The surface to keep in mind has two parts: an exposed strand at the start of the target chain, and the end of a helix beside it. It belongs to a 2Fe-2S iron-sulfur cluster protein from Aminicella lysinilytica, and a nanobody covers it with its three binding loops, CDR1, CDR2 and CDR3.

Here is the target: MIVKIDLKKDATVMEQLQKAGVDVPSDCGGRGMCGKCRVRFLDDAPEPTKAEKNIIAKGRLDAGWRLACSCYYSGQAELEIQEH

And here is our starting nanobody: DVQLVESGGGLVQPGGSLRLSCAASGRKYAPLAMGWFRQAPGKAREFVVAIYLNGRTKDAVSLEGRFTISRDNAKNTVYLQINSLRPEDTAVYYCASIVLYTGADVSVAETYHYWGQGTLVTVSS

Predicted complex (target, then binder):
Amino acid sequence: MIVKIDLKKDATVMEQLQKAGVDVPSDCGGRGMCGKCRVRFLDDAPEPTKAEKNIIAKGRLDAGWRLACSCYYSGQAELEIQEH
Amino acid sequence: DVQLVESGGGLVQPGGSLRLSCAASGRKYAPLAMGWFRQAPGKAREFVVAIYLNGRTKDAVSLEGRFTISRDNAKNTVYLQINSLRPEDTAVYYCASIVLYTGADVSVAETYHYWGQGTLVTVSS
Repeated sequence: MIVKIDLKKDATVMEQLQKAGVDVPSDCGGRGMCGKCRVRFLDDAPEPTKAEKNIIAKGRLDAGWRLACSCYYSGQAELEIQEH
Repeated sequence: DVQLVESGGGLVQPGGSLRLSCAASGRKYAPLAMGWFRQAPGKAREFVVAIYLNGRTKDAVSLEGRFTISRDNAKNTVYLQINSLRPEDTAVYYCASIVLYTGADVSVAETYHYWGQGTLVTVSS
């Protein structure tokens, strides 16, 4: 599913999605170790973190996939939420 | 680009029940919240109840829990169940949706981006 949200850099993308009533799957409690908290920026994804580079294949990083629990962004974003 | 259509309004006796429906179409984005508002003749529009995407709800305390919102994702439809109807519940009932979440209060009409045309509920003895 695709959601539209106005993000701030003072919290992770996952924290802000949860406050907006969007459940993001996570098996590791949001520690970014399981890779289950994936979201895709439809446009202008932030620079990948070291953790994201270790967990997400380069082709998926290039497509805009990030880990919501370790990702920060400021501005309006259209996010694809992957369901398990 | 979202169209909302309310239905289920009509004439009911005091103490009766009614279920309103709001069908959504043309959605590109999942609405982060859907809400019901009402406007009685000569009065300001007031908040009734809202439901978030994850099923969390917020309702107007003054309505004493007589109004229950539910969601059927398969039909892209939200429902308003109204119980123990009173003459003061007579109003046009509006469905609305929030597409862009900014952290604003879901009980505030200005937060909502799309509105239906309304369905009239008349409670008459």

Numbering runs sequentially along each chain, with no antibody scheme. The binder's CDR1 and CDR3 lie along the target strand, M1 to D6, while CDR2 reaches toward target A20 and G21, where the helix ends. All structures and outcomes here are computed rather than measured, so real binding may differ. Each step mutates the incumbent, the best binder so far.

## Step 1: Positions 29, 30 and 54

We begin with Y29→Q, A30→R and N54→Q. Y29 lies against target I2, K4 and E78, hydrogen bonding to the last; A30 and N54 make backbone hydrogen bonds to target I2 and G21, respectively. Basically, these mutations push predicted binding downward, and we keep the starting design. The variant cannot be placed reliably, and we cannot single out a cause.

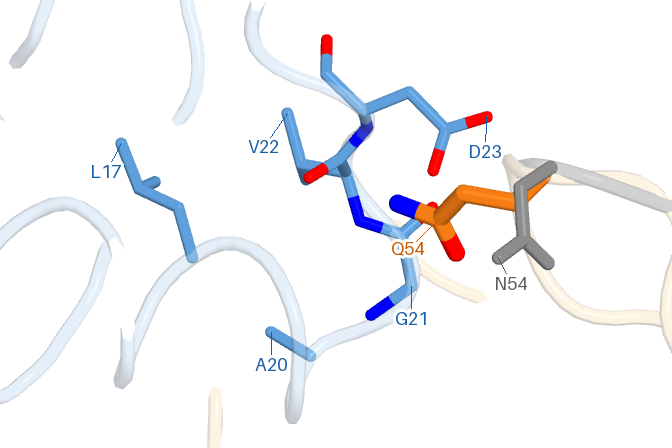
N54→Q is overlaid on the earlier pose, with the old side chain gray, the new one orange, and target residues including G21 and D23 blue. Each close-up shows one of several predicted models, with close polar atoms joined by dashes; the text counts only contacts that most of the models share.

## Step 2: Positions 29, 53 and 102

Next come Y29→W, L53→D and T102→Y. Y29 covers the target strand, L53 rests on target M1, and T102 grazes target D6. With these mutations, the binder is predicted to hold less tightly. Its position is uncertain; larger rings, or a charge beside methionine, may fit poorly.

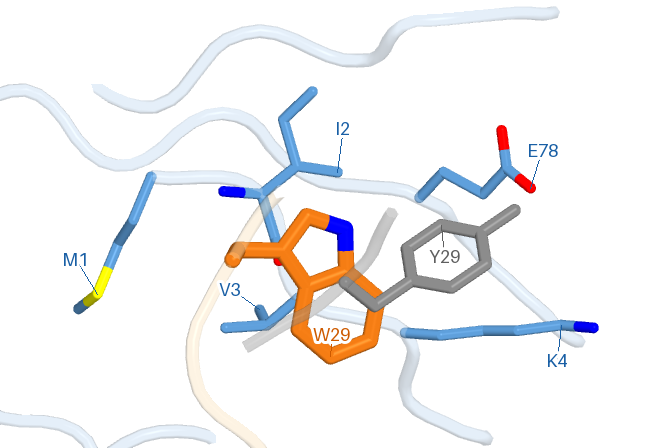
Y29→W is overlaid on the earlier pose near target I2, K4 and E78.

## Step 3: Position 32

Now take L32→G alone, removing a CDR1 side chain that touches target V3. Computed affinity decreases relative to the incumbent. No dependable arrangement emerges, but glycine presumably leaves that hydrophobic valine uncovered and loosens the loop.

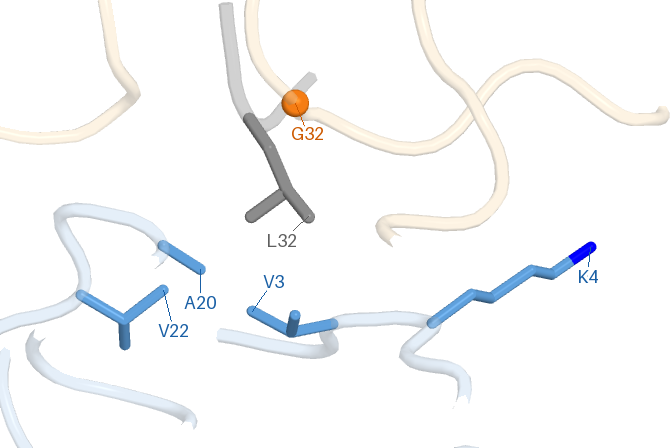
L32→G is shown with target V3, A20 and V22.

## Step 4: Position 101

Y101→E changes a CDR3 residue whose backbone hydrogen bonds to target K4 and D6, and which nestles against target I5, K19 and A20. In this variant, the modelled association is weaker than in the incumbent. Its contacts are unresolved. Glutamate has the same backbone groups, so the side chain probably helps seat them.

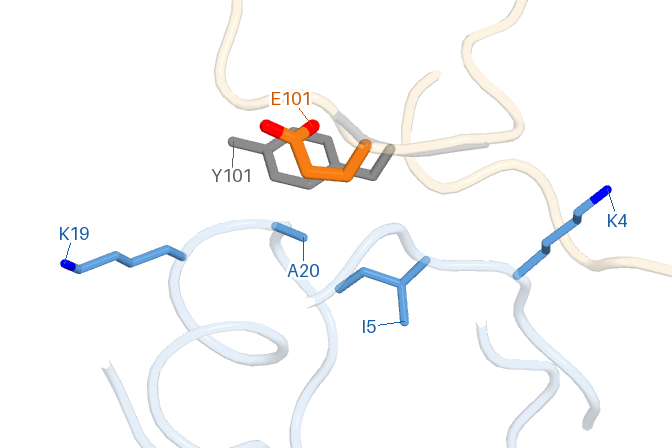
Y101→E appears beside target I5, K19 and A20.

## Step 5: Positions 29, 32, 54 and 100

Consider Y29→W, L32→F, N54→Q and L100→T. Y29 and L32 meet the target strand, N54 meets target G21, and L100 leans on target K4, I5 and Q76. Set against the incumbent, this is a weaker predicted binder. It finds no clear placement, perhaps because CDR1 gains bulk while CDR3 loses hydrophobic surface.

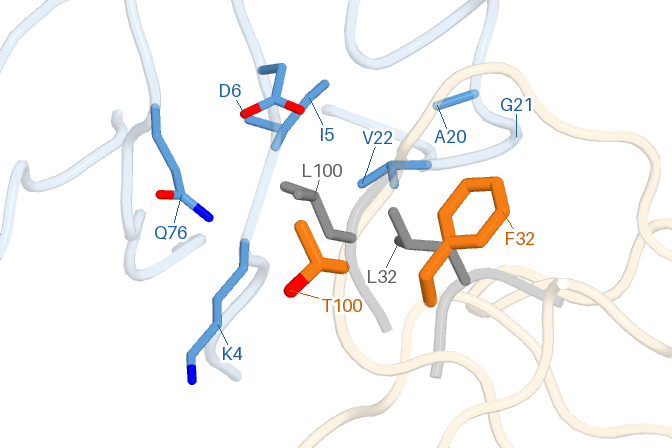
L100→T and L32→F are shown with target I5, A20, V22 and Q76.

## Step 6: Position 56

R56→E reverses a CDR2 charge that just brushes target K19. Basically, predicted binding hardly moves, and the incumbent stays. E56 makes no lasting contact, and binder Y101 loses its backbone hydrogen bond to target K4. An opposite charge near a lysine seems to offer little at this fringe.

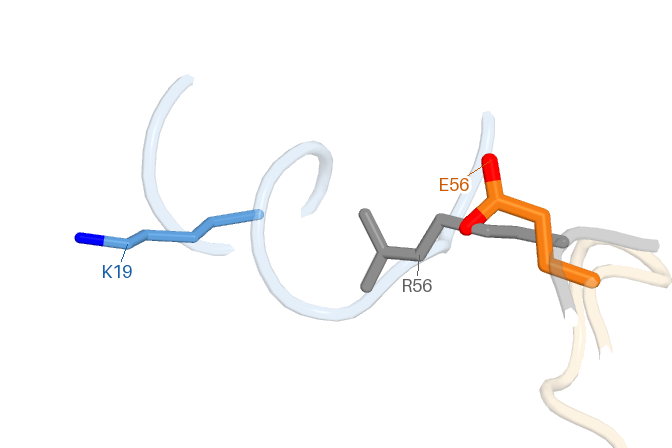
R56→E is drawn with target K19.

## Step 7: Position 32

L32→I moves the branch point of the side chain touching target V3. With this mutation, the binder is expected to grip more tightly, and it becomes the incumbent. I32 keeps target V3 and also reaches target A20, so its shape probably helps it bridge strand and helix.

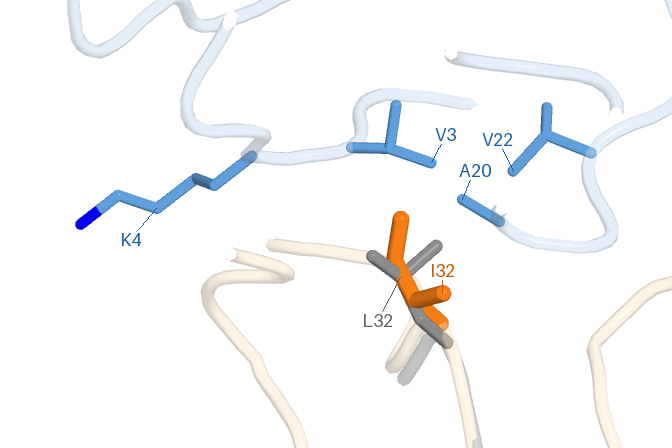
L32→I appears among target V3, A20 and V22.

## Step 8: Positions 28, 32 and 53

Now we have K28→R, I32→L and L53→H. K28 has no regular partner, I32 touches target V3 and A20, and L53 touches target M1. Predicted affinity falls far below the incumbent's. There is no trustworthy pose to inspect. Undoing the isoleucine gain may contribute, but the contacts do not explain so large a fall.

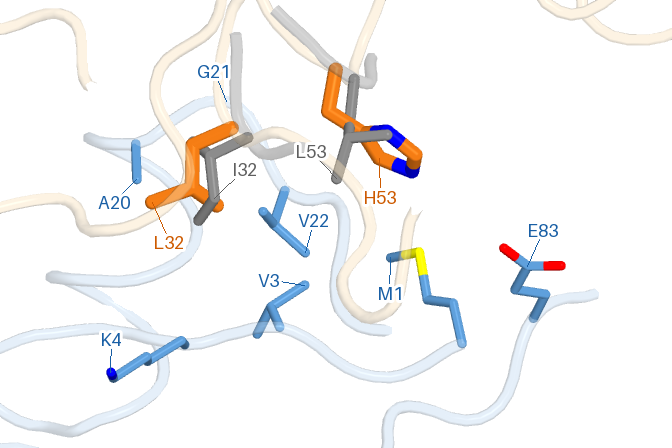
I32→L and L53→H are shown with target M1, V3 and A20.

## Step 9: Positions 28, 34 and 52

Here K28→R joins M34→R and Y52→A. Of the old residues, only Y52 consistently meets the target, at A20 and G21. In this variant, predicted binding is far weaker than in the incumbent. The complex is poorly defined. Position 34 usually points into a nanobody's core, so arginine might disturb the fold.

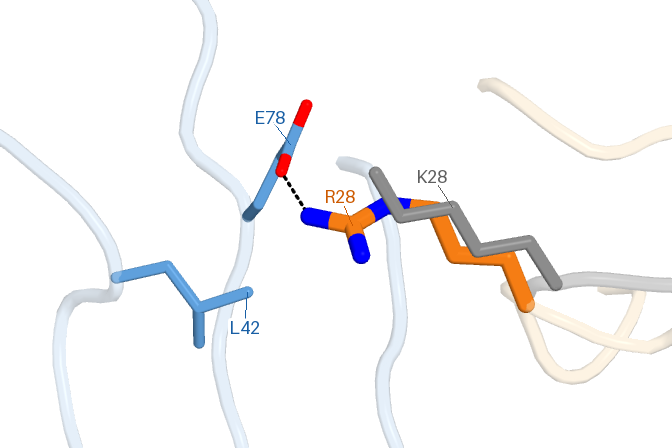
K28→R is drawn near target L42 and E78.

## Step 10: Positions 28, 30, 52 and 53

Take K28→R, A30→T, Y52→A and L53→H together. K28 is unengaged, A30 and L53 touch target M1, A30 also bonds to the backbone of target I2, and Y52 covers target A20 and G21. Set against the incumbent, this variant is a stronger predicted binder, and all four mutations carry forward.

T30 and H53 preserve the earlier contacts, A52 retains only target G21, and R28 stays free. The contacts alone do not explain the gain. T30 is the one ingredient absent from the previous two steps, which is suggestive but does not isolate it.

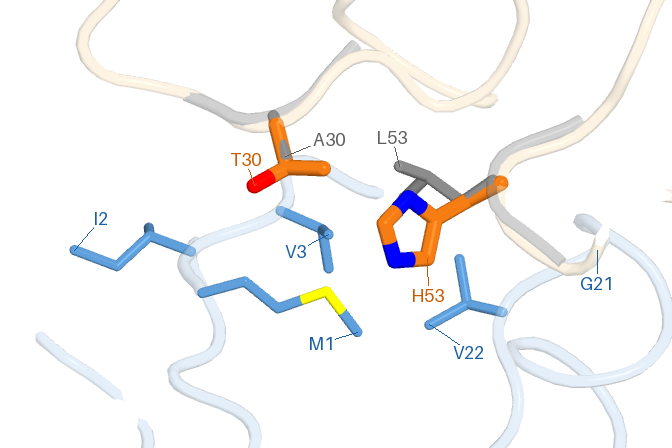
A30→T and L53→H appear with target M1, I2 and G21.

## Step 11: Positions 32, 33 and 113

Next are I32→L, A33→G and H113→D. I32 spans target V3 and A20; the other two have no persistent target contact. Basically, the trio pushes predicted binding upward, giving us a new incumbent.

L32 now meets target V3 and V22, and binder H53 settles against target E83 with a hydrogen bond. Meanwhile, hydrogen bonds from binder N54 to target D23 and from binder R56 to the target K19 backbone disappear. Perhaps the loops reseat slightly, though no single mutation earns the credit.

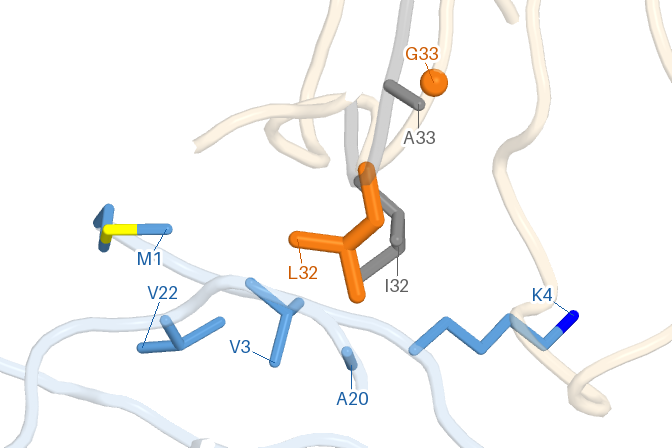
I32→L and A33→G are shown with target V3, A20 and V22.

## Step 12: Positions 29, 99 and 100

Y29→Q, V99→I and L100→F all surround target K4. V99 skims it, while Y29 also contacts target I2 and E78, and L100 target I5 and Q76. With these mutations, the binder is predicted to hold far less tightly. Its placement is unclear; losing one ring and crowding in another could both disturb the fit.

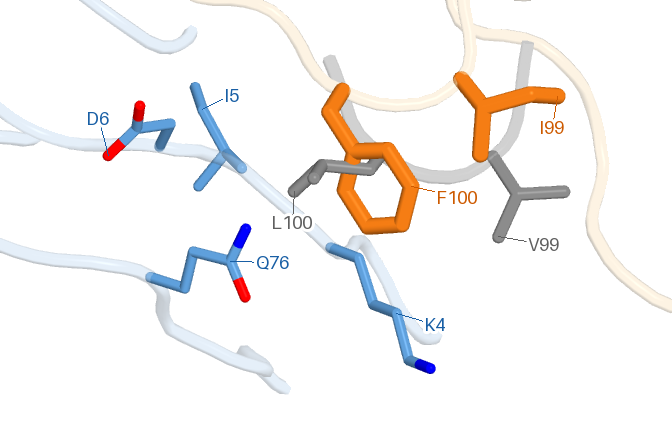
L100→F and V99→I appear beside target K4, I5 and Q76.

## Step 13: Positions 29, 32, 53 and 102

Now consider Y29→H, L32→E, H53→R and T102→N. On the target, Y29 touches I2, K4 and E78; L32 touches V3 and V22; H53 touches M1 and E83; and T102 touches D6. Computed affinity drops sharply relative to the incumbent. We get no reliable contacts, but burying a charge between valines is one plausible cost.

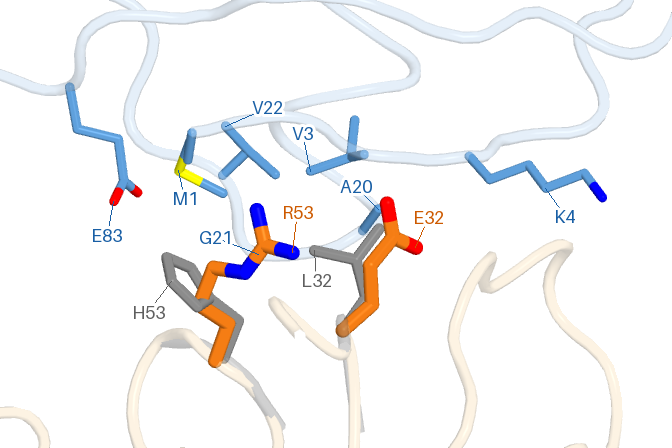
L32→E and H53→R are overlaid on the earlier pose near target M1, V3, V22 and E83.

## Step 14: Positions 29, 32, 54 and 101

This step combines Y29→R, L32→V, N54→G and Y101→E. Both tyrosines lie along the target strand, L32 meets the target's valines, and N54 adjoins target G21. In this variant, the modelled association is much weaker than in the incumbent. No convincing complex forms, possibly because both aromatic side chains give way to charged ones.

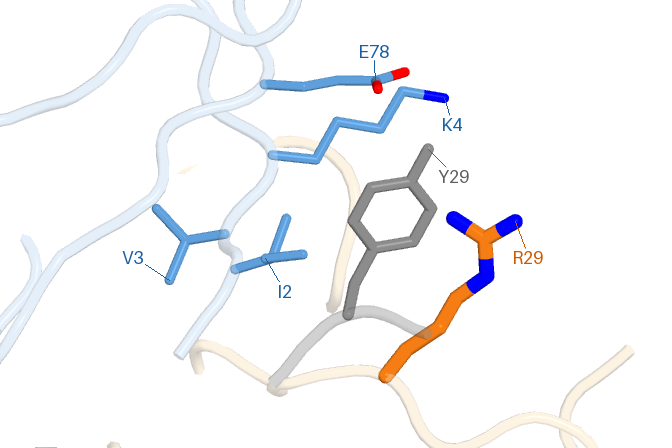
Y29→R is overlaid on the earlier pose beside target I2, K4 and E78.

## Step 15: Positions 28, 32 and 100

We turn to R28→S, L32→Y and L100→Q. In the incumbent, R28 now forms a salt bridge with target E78, while both leucines press against the target strand. Set against that design, this is a far weaker predicted binder. Its geometry is uncertain; the missing charge, extra bulk at 32 and polarity at 100 could each contribute.

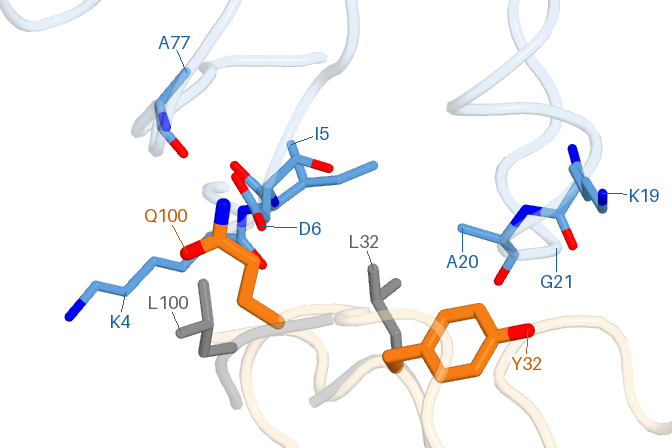
L32→Y and L100→Q are overlaid on the earlier pose near target K4, I5 and A20.

## Step 16: Positions 28, 29 and 101

Here are R28→Q, Y29→M and Y101→E. R28 and Y29 share target E78, and Y101 sits against target I5 and A20. Basically, these mutations push predicted binding steeply downward. The new interface is unresolved. Y101→E is a suspect, given its earlier result alone, but the others may matter too.

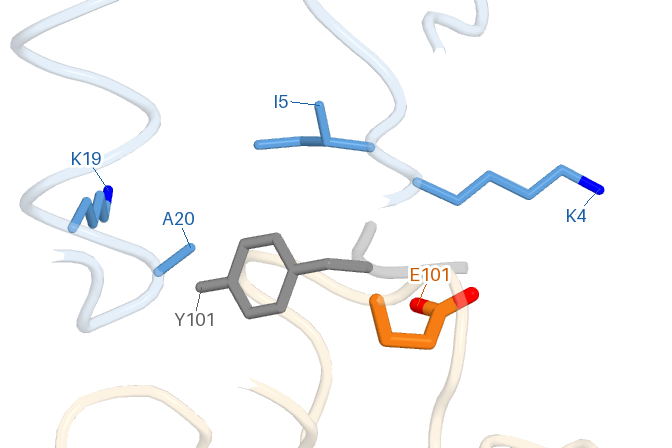
Y101→E is overlaid on the earlier pose with target I5, K19 and A20.

## Step 17: Positions 28, 29 and 53

R28→Y, Y29→D and H53→W replace both partners of target E78 and the histidine touching target M1 and E83. With them, the binder is expected to attach far less tightly. We cannot say where it sits, though swapping a positive charge for a nearby negative one could repel target E78.

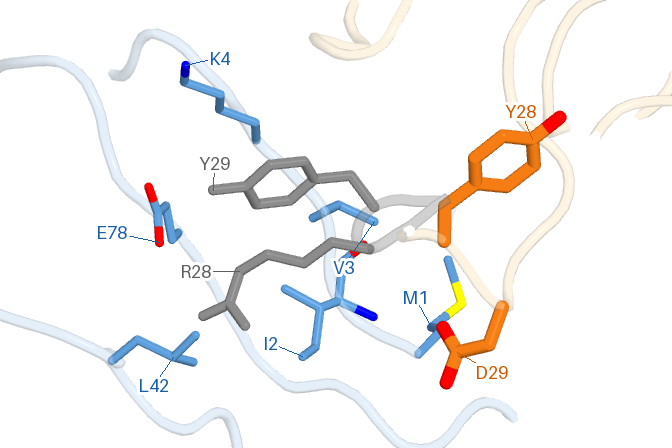
Y29→D and R28→Y are overlaid on the earlier pose near target I2, L42 and E78.

## Step 18: Position 101

Y101→L puts a different hydrophobic residue where tyrosine contacts target I5 and A20 and bonds to the target backbone. Predicted affinity is greatly reduced relative to the incumbent. The variant has no settled pose. Since glutamate and leucine both lose ground, tyrosine's flat ring, reach or hydroxyl probably matters beyond simple hydrophobicity.

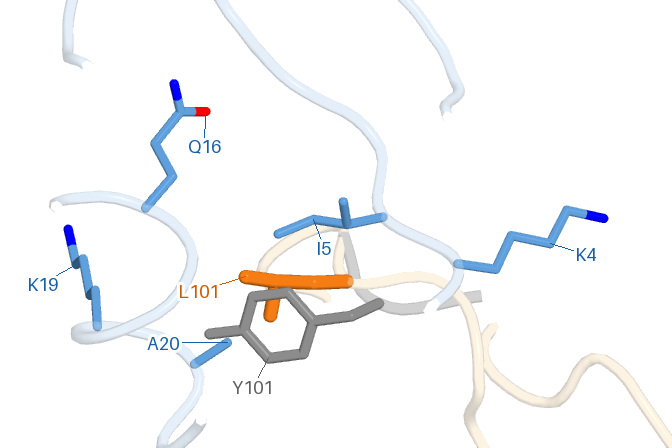
Y101→L is shown with target I5, Q16, K19 and A20.

## Step 19: Position 30

T30→A restores the original residue where threonine touches target M1 and bonds to the backbone of target I2. In this variant, predicted binding is far weaker than in the incumbent. Its contacts cannot be assigned, but this mutation does isolate threonine's contribution. Its branched side chain may steady CDR1 in this sequence, although earlier incumbents make the same backbone bond with alanine.

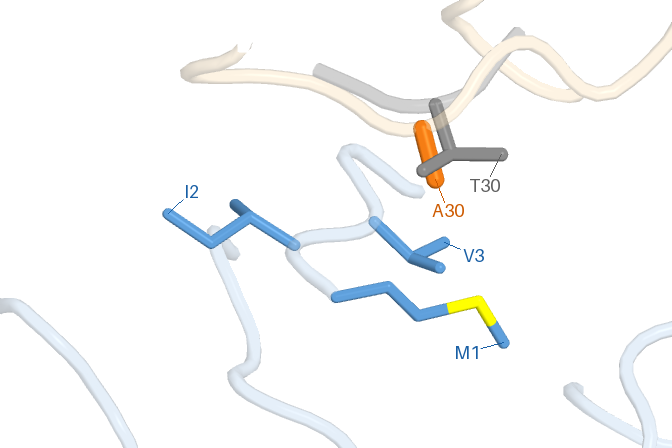
T30→A appears with target M1, I2 and V3.

## The design and its target

The best design is the one from step 11, predicted to bind far better than the start. It carries K28→R, A30→T, A33→G, Y52→A, L53→H and H113→D, with position 32 back at leucine.

Here is its sequence: DVQLVESGGGLVQPGGSLRLSCAASGRRYTPLGMGWFRQAPGKAREFVVAIAHNGRTKDAVSLEGRFTISRDNAKNTVYLQINSLRPEDTAVYYCASIVLYTGADVSVAETYDYWGQGTLVTVSS

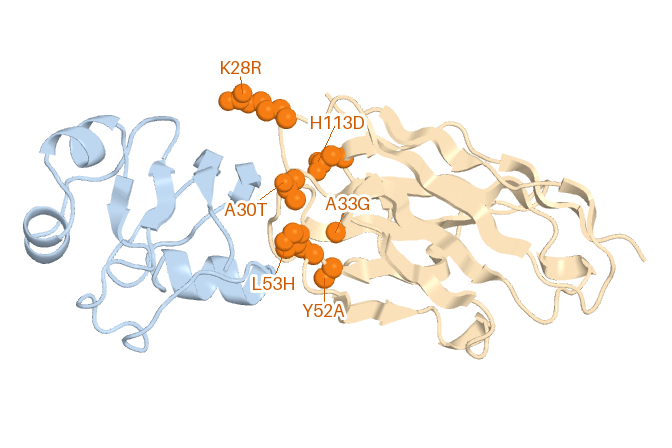
The whole final complex shows the target in pale blue and the binder in pale orange, with side chains that differ from the start as orange spheres.

So what does this target want? The predictions favor backbone pairing with its exposed strand through binder positions 30 and 101, with threonine at the first and tyrosine at the second. At binder position 32 they favor a medium, branched hydrophobic side chain over target V3: isoleucine wins the direct comparison, while leucine serves in the best design.

The remaining evidence comes from grouped mutations and is less certain. It favors binder Y29 and R28 beside target E78, L100 against target K4, I5 and Q76, and H53 between target M1 and E83, with binder N54 and T102 adding contacts at the edges.

The predictions argue against stripping the side chain from position 32 or replacing Y101 with glutamate or leucine, and more tentatively against bulk or charge at 32 and substitutions at 29 or 100. And avoid judging a residue without its neighbors: R28, L32 and H53 arrive together in a much weaker predicted binder, yet all three belong to the best.